Mutating a minibinder against a DUF1036 domain-containing protein

The target was a DUF1036 domain-containing protein from Streptomycetaceae.

Target sequence: MWLQYINRHSTGLWLMVGYPTSVCDSEGGGWGSRGWYRLEPGSTVIPLMTFNPATTFYAEADDGGTWSGPYVVTVPLEPFDDYCWKVASSTGQRVGMQLLTSSYSMFNYIRPIELG

Starting binder sequence: SPQDALSAFGEVLFLLYDPGARSDAHRVRNQRLAITGFRRESGSPRVLEIFRTLVEFAKARAGLYPESVRDLIDEMERALREAQ

Backbone model:
């Protein structure tokens, strides 16, 4: 399933996503992350395609609003990919990610995720 | 795990869908992860079904990519045949 994030908020936002990956089997408990994606109001991005029922995300808006939850990681301020989950770092940003769950999906399905 | 295999399949699909996404080195790395994951988990009907569809997609797009990526598409097809 293709995860399409849609900015329905009034300001721009920064988005990151978390996902299971074997790249992180020895670090991050088998979970990695990818970001930062810039979304202006009304814009969209597809940061990831997955067949897994569980992924995570975090977003922060220019007005200080956030889409957050209990899955805490520290991530770089610079763009990152396949960045294994870690709680502590001296140089990163600590964020709490929200869980996104889905049913079993078809190969070509696009799932809209509206951030309003 | 089946989840790791499924994640690798999704990443390969993402990287093969858009020739401009990342690099061919990223494609090759993720194709290797997908092949390893498939061989480990091919006893799962869901893993087998999704990988078969991924191989069909990859073969249809193989002409967009250099020999390094195409060779791994051939290896993906071989892994599928060995499991069926």
């Amino acid at each position: 399933m293709w995860l399409q994030y849609i900015n329905r908020h009034s300001t721009g936002l920064w988005l990151m996503v978390g996902y299971p990956t074997s790249v992180c089997d020895s670090e991050g408990g088998g979970w990695g992350s990818r970001g930062w994606y810039r979304l202006e109001p009304g814009s969209t991005v597809i940061p990831l395609m997955t067949f897994n029922p569980a992924t995570t995300f975090y977003a922060e808006a220019d007005d200080g609003g956030t889409w957050s939850g209990p899955y805490v990681v520290t991530v770089p301020l610079e763009p990152f990919d396949d960045y294994c989950w870690k709680v502590a770092s001296s140089t990163g940003q600590r964020v709490g990610m929200q869980l996104l769950t889905s049913s079993y999906s078809m190969f070509n399905y696009i799932r809209p995720i509206e951030l309003g | 795990s089946p989840q790791d295999a499924l994640s690798a399949f999704g990443e390969v699909l993402f990287l093969l869908y858009d020739p401009g996404a990342r690099s061919d080195a990223h494609r090759v790395r993720n194709q290797r992860l997908a092949i390893t994951g498939f061989r480990r988990e091919s006893g799962s009907p869901r893993v087998l079904e999704i990988f078969r569809t991924l191989v069909e997609f990859a073969k249809a797009r193989a002409g967009l990519y250099p020999e390094s990526v195409r060779d791994l598409i051939d290896e993906m097809e071989r892994a599928l045949r060995e499991a069926q």

All structures and binding outcomes described here were predicted computationally rather than measured.

The first variant changed Asn30 to Val in the binder's second helix. Predicted binding was diminished, and the starting design remained the running best. Asn30 had made no consistent contact with the target, and the variant could not be placed on it reliably, so the contacts did not explain the loss.

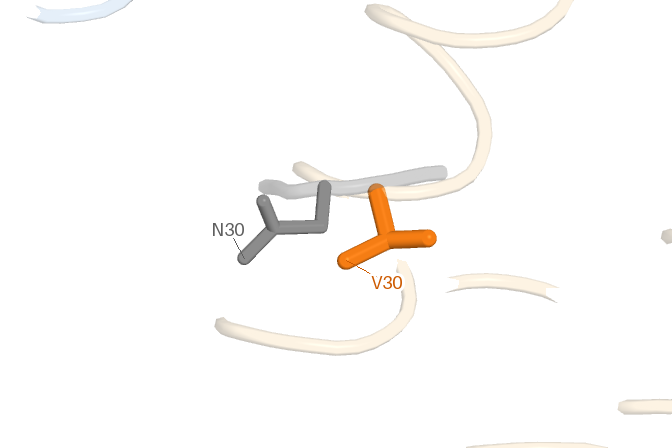
Asn30 to Val, with the old side chain in gray and the new one in orange; target residues, blue in the close-ups, are too distant to be drawn here. Here and below, any dashes link polar atoms that lie close in one sampled model; the text follows the consensus of the predictions, so the two can differ.

Applied together to the running best, Gly10 to Leu, Glu11 to Arg and Tyr17 to Phe, all in the first helix, were predicted to disfavor binding. Gly10 had grazed the target's Met49 and Phe51, Glu11 had formed a salt bridge with its Arg34, and Tyr17 had rested against its Trp2. No convincing complex emerged for the variant. Leucine may have crowded the interface, or the new arginine may have repelled target Arg34, but the mutations were not tested separately.

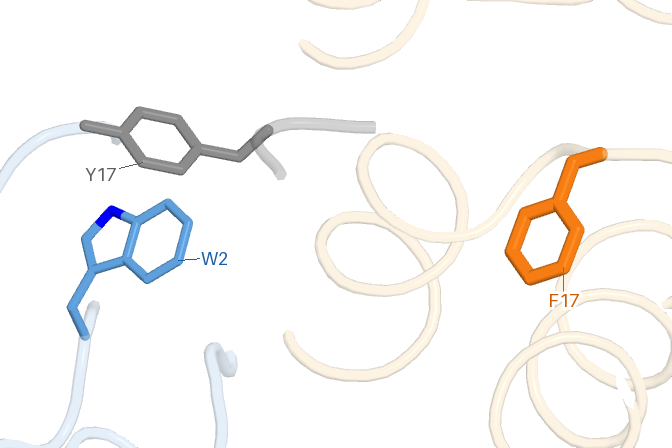
Tyr17 to Phe beside target Trp2, with the variant overlaid on the earlier design's pose.

In comparison to the running best, the binder carrying Tyr17 to Arg showed essentially no change in predicted affinity, and the mutation was not kept. Arginine lay against target Trp2 as tyrosine had, plausibly because its long chain and flat, charged tip can also cover an aromatic ring. Elsewhere, binder Gln3 lost a backbone hydrogen bond with target Asn52, and binder Leu6 lost its packing against target Phe51, at no evident net cost.

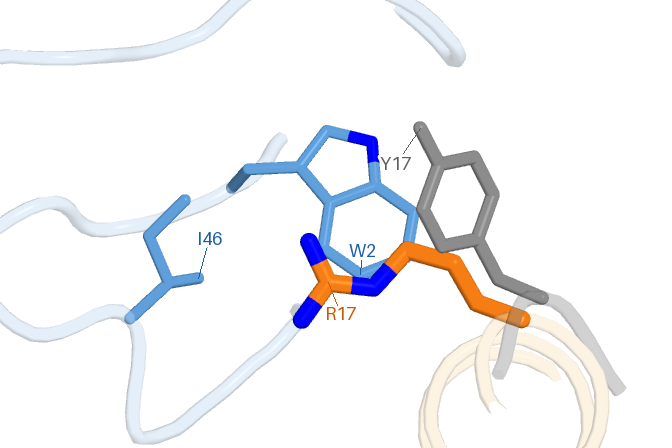
Tyr17 to Arg with target Trp2 and Ile46.

When Asp4 to Glu, Leu33 to Val and Arg46 to Leu, one in each helix, were introduced into the running best, modelled binding was weakened. Asp4 had touched target Ser22, Leu33 had only brushed the target, and Arg46 had hydrogen bonded to the backbone of target Phe51. A leucine side chain cannot make that bond, which is one possible cause, although the variant gave no dependable structure to check.

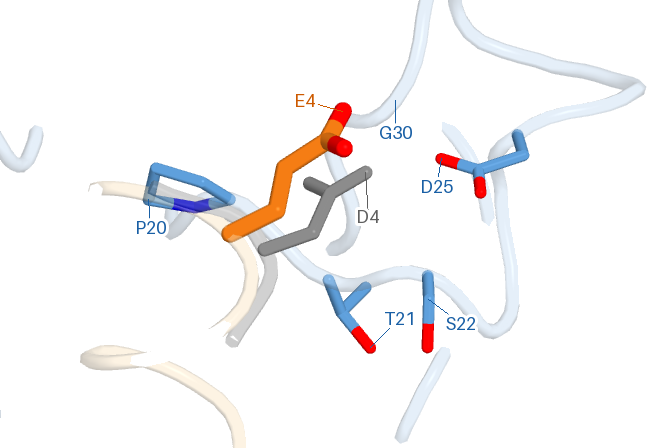
Asp4 to Glu, overlaid on the earlier pose, near target Pro20, Thr21, Ser22 and Asp25.

When Phe9 to Gly, Arg46 to Lys and Glu49 to Arg were introduced, the computed complex was weaker, and its geometry was uncertain. Phe9 in the first helix and Arg46 in the third had both engaged target Phe51, whereas Glu49 had no stable partner. Glycine removes the aromatic ring and tends to destabilize helices, and lysine offers fewer hydrogen bonding options than arginine, so either could have contributed.

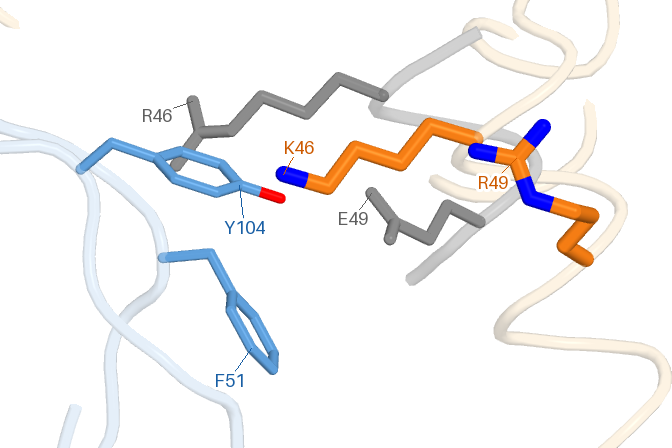
Arg46 to Lys and Glu49 to Arg, overlaid on the earlier pose, with target Phe51 and Tyr104.

Carrying Ser7 to Asp in the first helix, the design was predicted to be a far stronger binder, and it became the running best. Serine had hydrogen bonded to the target's Asn52 and to its Pro20 backbone. Aspartate gave up the Pro20 bond but both bonded to and packed against Asn52, and a carboxylate may simply be the better acceptor for that side chain's amide.

The surrounding contacts shifted too. Binder Gln3 traded its bond with target Asn52 for one to the target's Phe51 backbone, binder Arg22 gained a hydrogen bond to target Tyr37, and binder Asp4 and Leu6 lost their packing contacts. Some of the gain may have come from this reseating.

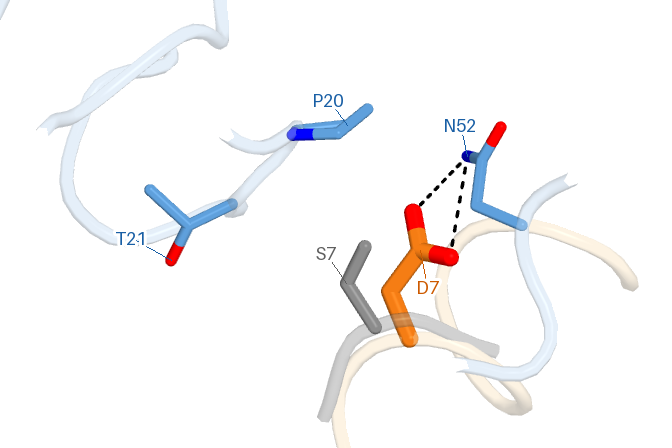
Ser7 to Asp with target Pro20, Thr21 and Asn52.

The next variant examined Arg46 to Glu, with Asp7 now in place. Predicted binding was greatly diminished. In the running best, Arg46 lay against target Tyr104, whereas the glutamate variant found no well-defined binding position. An aromatic face generally suits a positive group better than a negative one, and glutamate also has less reach.

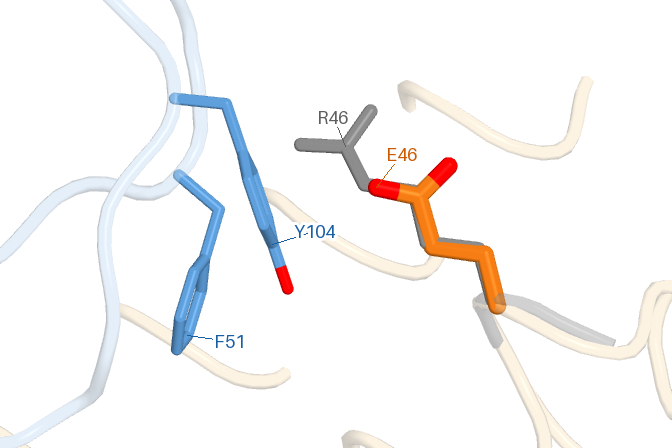
Arg46 to Glu, overlaid on the earlier pose, with target Phe51 and Tyr104.

Applied to the same running best, Arg46 to Val strongly disfavored predicted binding. Again no reliable complex was obtained. Since valine is uncharged, an added negative charge could not account for both losses. More likely the position needed arginine's length and polar tip to reach the target around Tyr104.

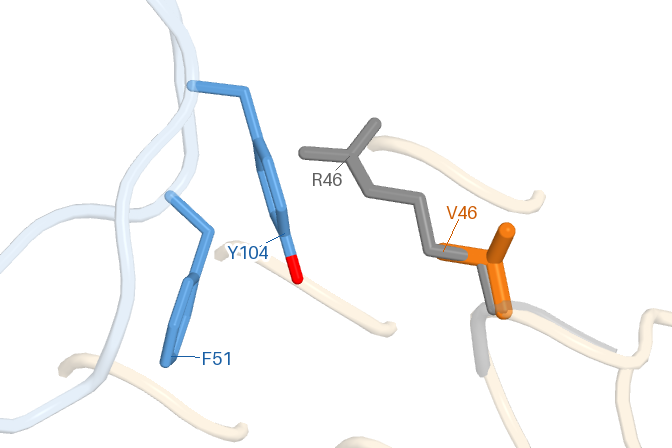
Arg46 to Val, overlaid on the earlier pose, with target Phe51 and Tyr104.

In comparison to the running best, the binder carrying Glu49 to Phe in the third helix showed a loss of predicted affinity. Neither side chain held a lasting contact with the target, and the one change elsewhere was added packing between binder Phe14 and target Arg34. The contacts left this loss unexplained.

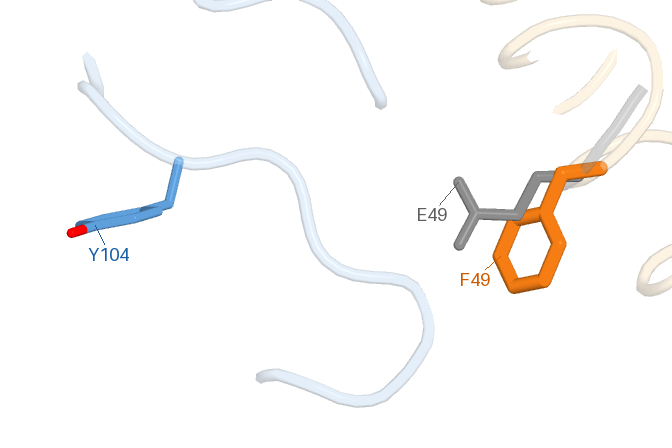
Glu49 to Phe with target Tyr104.

When Leu13 to Asp, Arg22 to Ile and Thr53 to Ile were introduced into the running best, modelled binding was severely weakened. Leu13, in the first helix, had sat among the target's Trp2, Met49 and Phe107. Arg22, in the following loop, had bonded to the target's Tyr37 and Asp81, and Thr53, in the third helix, had touched its Phe107. The variant could not be placed with confidence. Burying a carboxylate in the hydrophobic patch seemed the likeliest problem, though no variant isolated it.

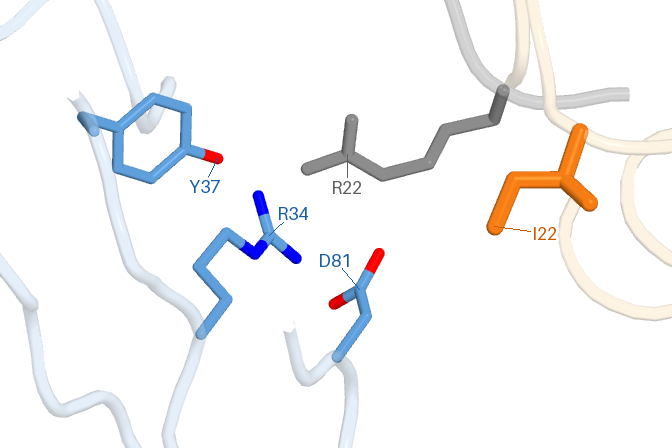
Arg22 to Ile, overlaid on the earlier pose, with target Arg34, Tyr37 and Asp81.

When Tyr17 to Ile was introduced, the predicted complex was much weaker. Tyrosine had covered target Trp2, and with isoleucine there was no trustworthy bound arrangement. Given that arginine had been tolerated earlier, the position seemed to need a long side chain with a flat, perhaps also polar, end. Short, branched isoleucine offers none of that.

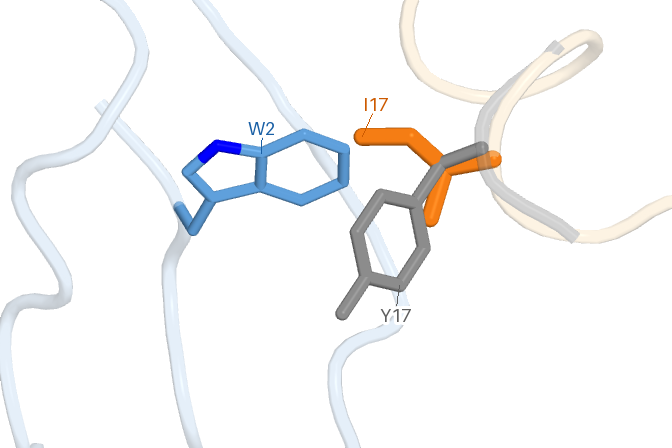
Tyr17 to Ile, overlaid on the earlier pose, beside target Trp2.

Carrying Leu13 to His, Arg22 to Leu and Thr53 to Met, the design was expected to be a weaker binder than the running best. His13 still met the target's Trp2, Met49 and Phe107, and Met53 still met that Phe107. Leu22 stayed against target Asp81 but lost the salt bridge and the hydrogen bond to target Tyr37. A bulky, polar histidine may have fitted the hydrophobic patch poorly, but the three effects could not be separated.

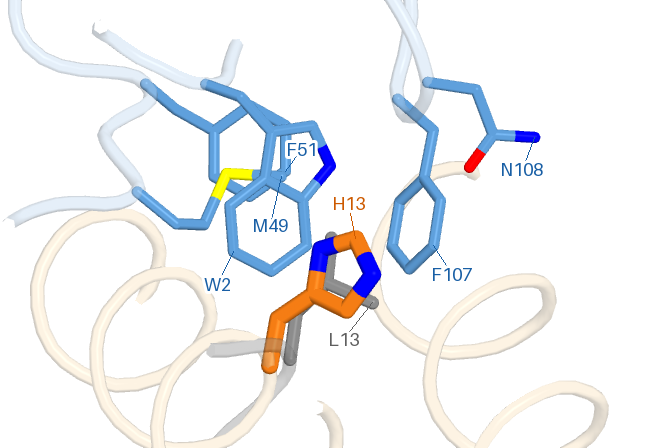
Leu13 to His among target Trp2, Met49, Phe51, Phe107 and Asn108.

Arg22 to Ala was then examined alone. Predicted binding was enhanced, and this variant became the running best. Alanine only skimmed target Asp81, giving up the salt bridge and the bond to target Tyr37, but it also removed a positive charge from beside target Arg34. Binder Phe14 shifted its packing from target Met49 to that arginine, and binder Leu13 gained contact with target Phe51. Relief of repulsion or crowding may have outweighed the lost bonds. Isoleucine and leucine had removed the charge too, so their variants presumably suffered from greater bulk here or from the accompanying mutations.

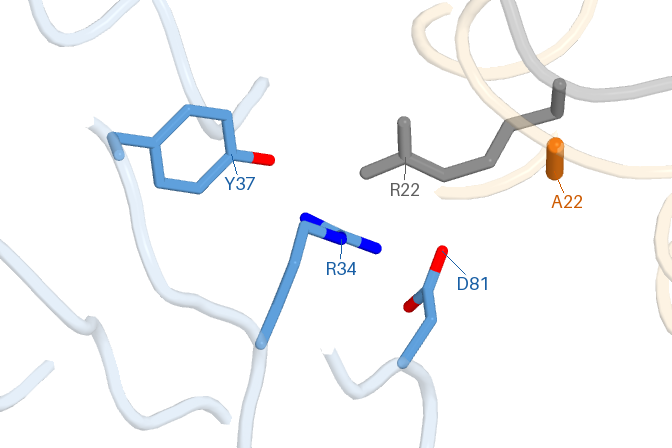
Arg22 to Ala with target Arg34, Tyr37 and Asp81.

Applied to the new running best, Leu6 to Gln, Phe14 to Pro and Ile50 to Lys heavily disfavored computed binding. Phe14 had nestled against the target's Arg34, Pro47 and Leu48, while Ile50 and, marginally, Leu6 had touched its Phe51. No clear binding mode remained. Proline removes the aromatic ring and probably distorted the first helix, and the other two mutations put polar groups by a hydrophobic residue, so all three were suspects.

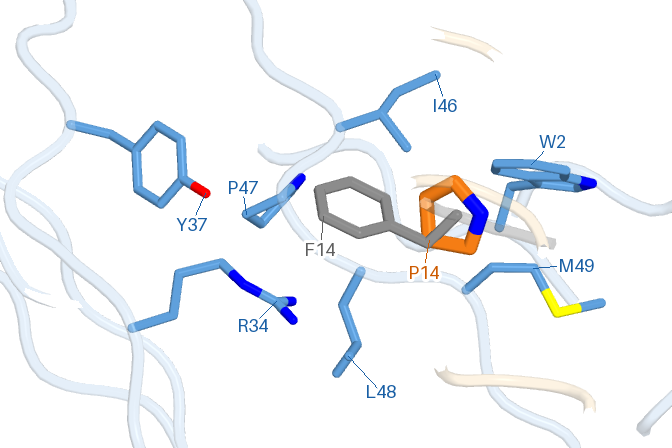
Phe14 to Pro, overlaid on the earlier pose, with target residues including Arg34, Pro47 and Leu48.

In comparison to the running best, the binder carrying Leu13 to Ala, Asn30 to Val and Thr53 to Gln showed a large gain in predicted affinity, and all three mutations were carried forward. Leu13 had been touching the target's Met49, Phe51 and Phe107, whereas Ala13 touched its Trp2, Met49 and Phe107. Gln53 kept the contact with target Phe107, and Val30 merely brushed target Val23. Binder Tyr17 now reached target Ile46. Binder Glu11 exchanged its salt bridge with target Arg34 for a hydrogen bond to target Thr21, and no longer sat near the target's like-charged Asp81 and Asp82.

A smaller residue at position 13 may have let the helix settle more favorably, but the credit belonged to the set. Asn30 to Val alone had lowered predicted binding in the starting design, so either its effect depended on context or the others outweighed it.

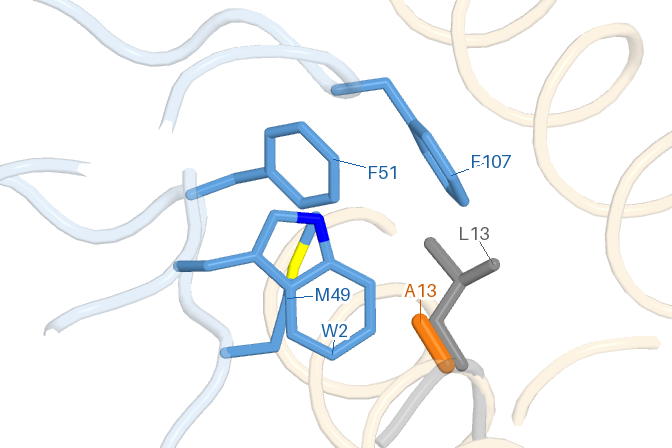
Leu13 to Ala among target Trp2, Met49, Phe51 and Phe107.

When Gly10 to Ala, His26 to Arg and Val30 to Leu were introduced into the running best, predicted binding was left essentially unchanged, and they were not kept. Ala10 packed against the target's Met49, Thr50 and Phe51, where glycine had made little contact. Arg26, in the second helix, replaced histidine's hydrogen bond to target Asp82 with a salt bridge, and Leu30 still hardly reached target Val23. Binder Glu11 lost its packing against target Thr21, and the added contacts brought no net benefit.

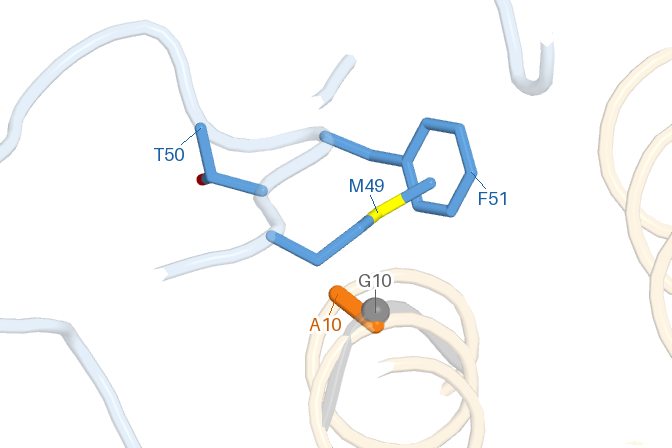
Gly10 to Ala with target Met49, Thr50 and Phe51.

When Phe57 to Tyr was introduced in the third helix, the modelled complex was about as tight as before, and Phe57 stayed. Both rings lay against the target's Trp2 and Phe107, and the hydroxyl found no new partner, suggesting that the ring did the work.

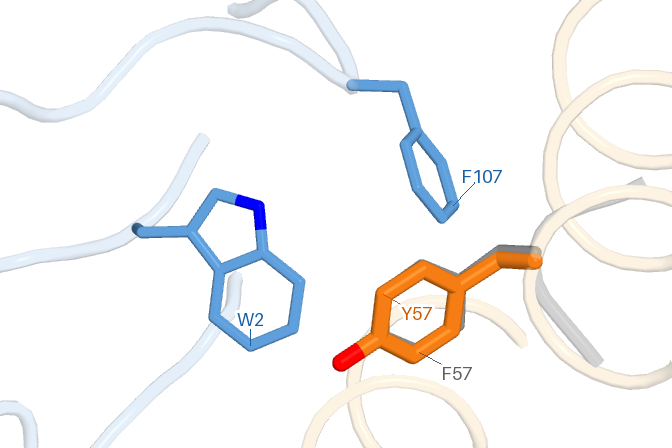
Phe57 to Tyr with target Trp2 and Phe107.

The best design overall combined Ser7 to Asp, Leu13 to Ala, Arg22 to Ala, Asn30 to Val and Thr53 to Gln. It was predicted to bind far better than the starting design, with a confidently modelled interface.

Final binder sequence: SPQDALDAFGEVAFLLYDPGAASDAHRVRVQRLAITGFRRESGSPRVLEIFRQLVEFAKARAGLYPESVRDLIDEMERALREAQ

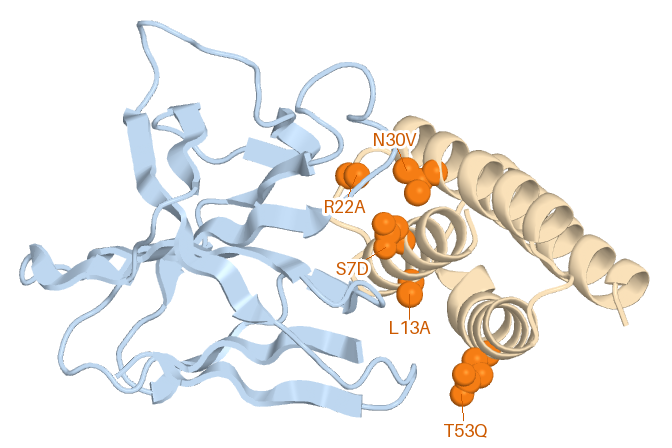
The final complex, with the target in pale blue, the binder in pale orange and the side chains that differ from the start as orange spheres.

Taken together, the predictions favored a binder whose first and third helices covered the target's Trp2, Met49, Phe51 and Phe107. On the binder, that meant a small Ala13 in the middle, hydrophobic Phe9, Ile50 and Leu54 with Gln53 alongside, an aromatic ring at 57, and a long, flat-ended residue such as tyrosine at 17. Binder Phe14 extended the packing to the target's Arg34, Pro47 and Leu48. The best-supported polar choices were Asp7, facing target Asn52, and Arg46, which ended up hydrogen bonded to target Ser105. The binder's Gln3, Glu11 and His26 added hydrogen bonds to the target's Phe51 backbone, Thr21 and Asp82, respectively.

The predictions preferred alanine to arginine at binder position 22, near target Arg34, and argued against glutamate or valine at 46, isoleucine at 17 and phenylalanine at 49. Less certainly, since these came only in combinations, they also argued against glycine at 9, leucine at 10, arginine at 11, aspartate or histidine at 13, proline at 14 and lysine at 50.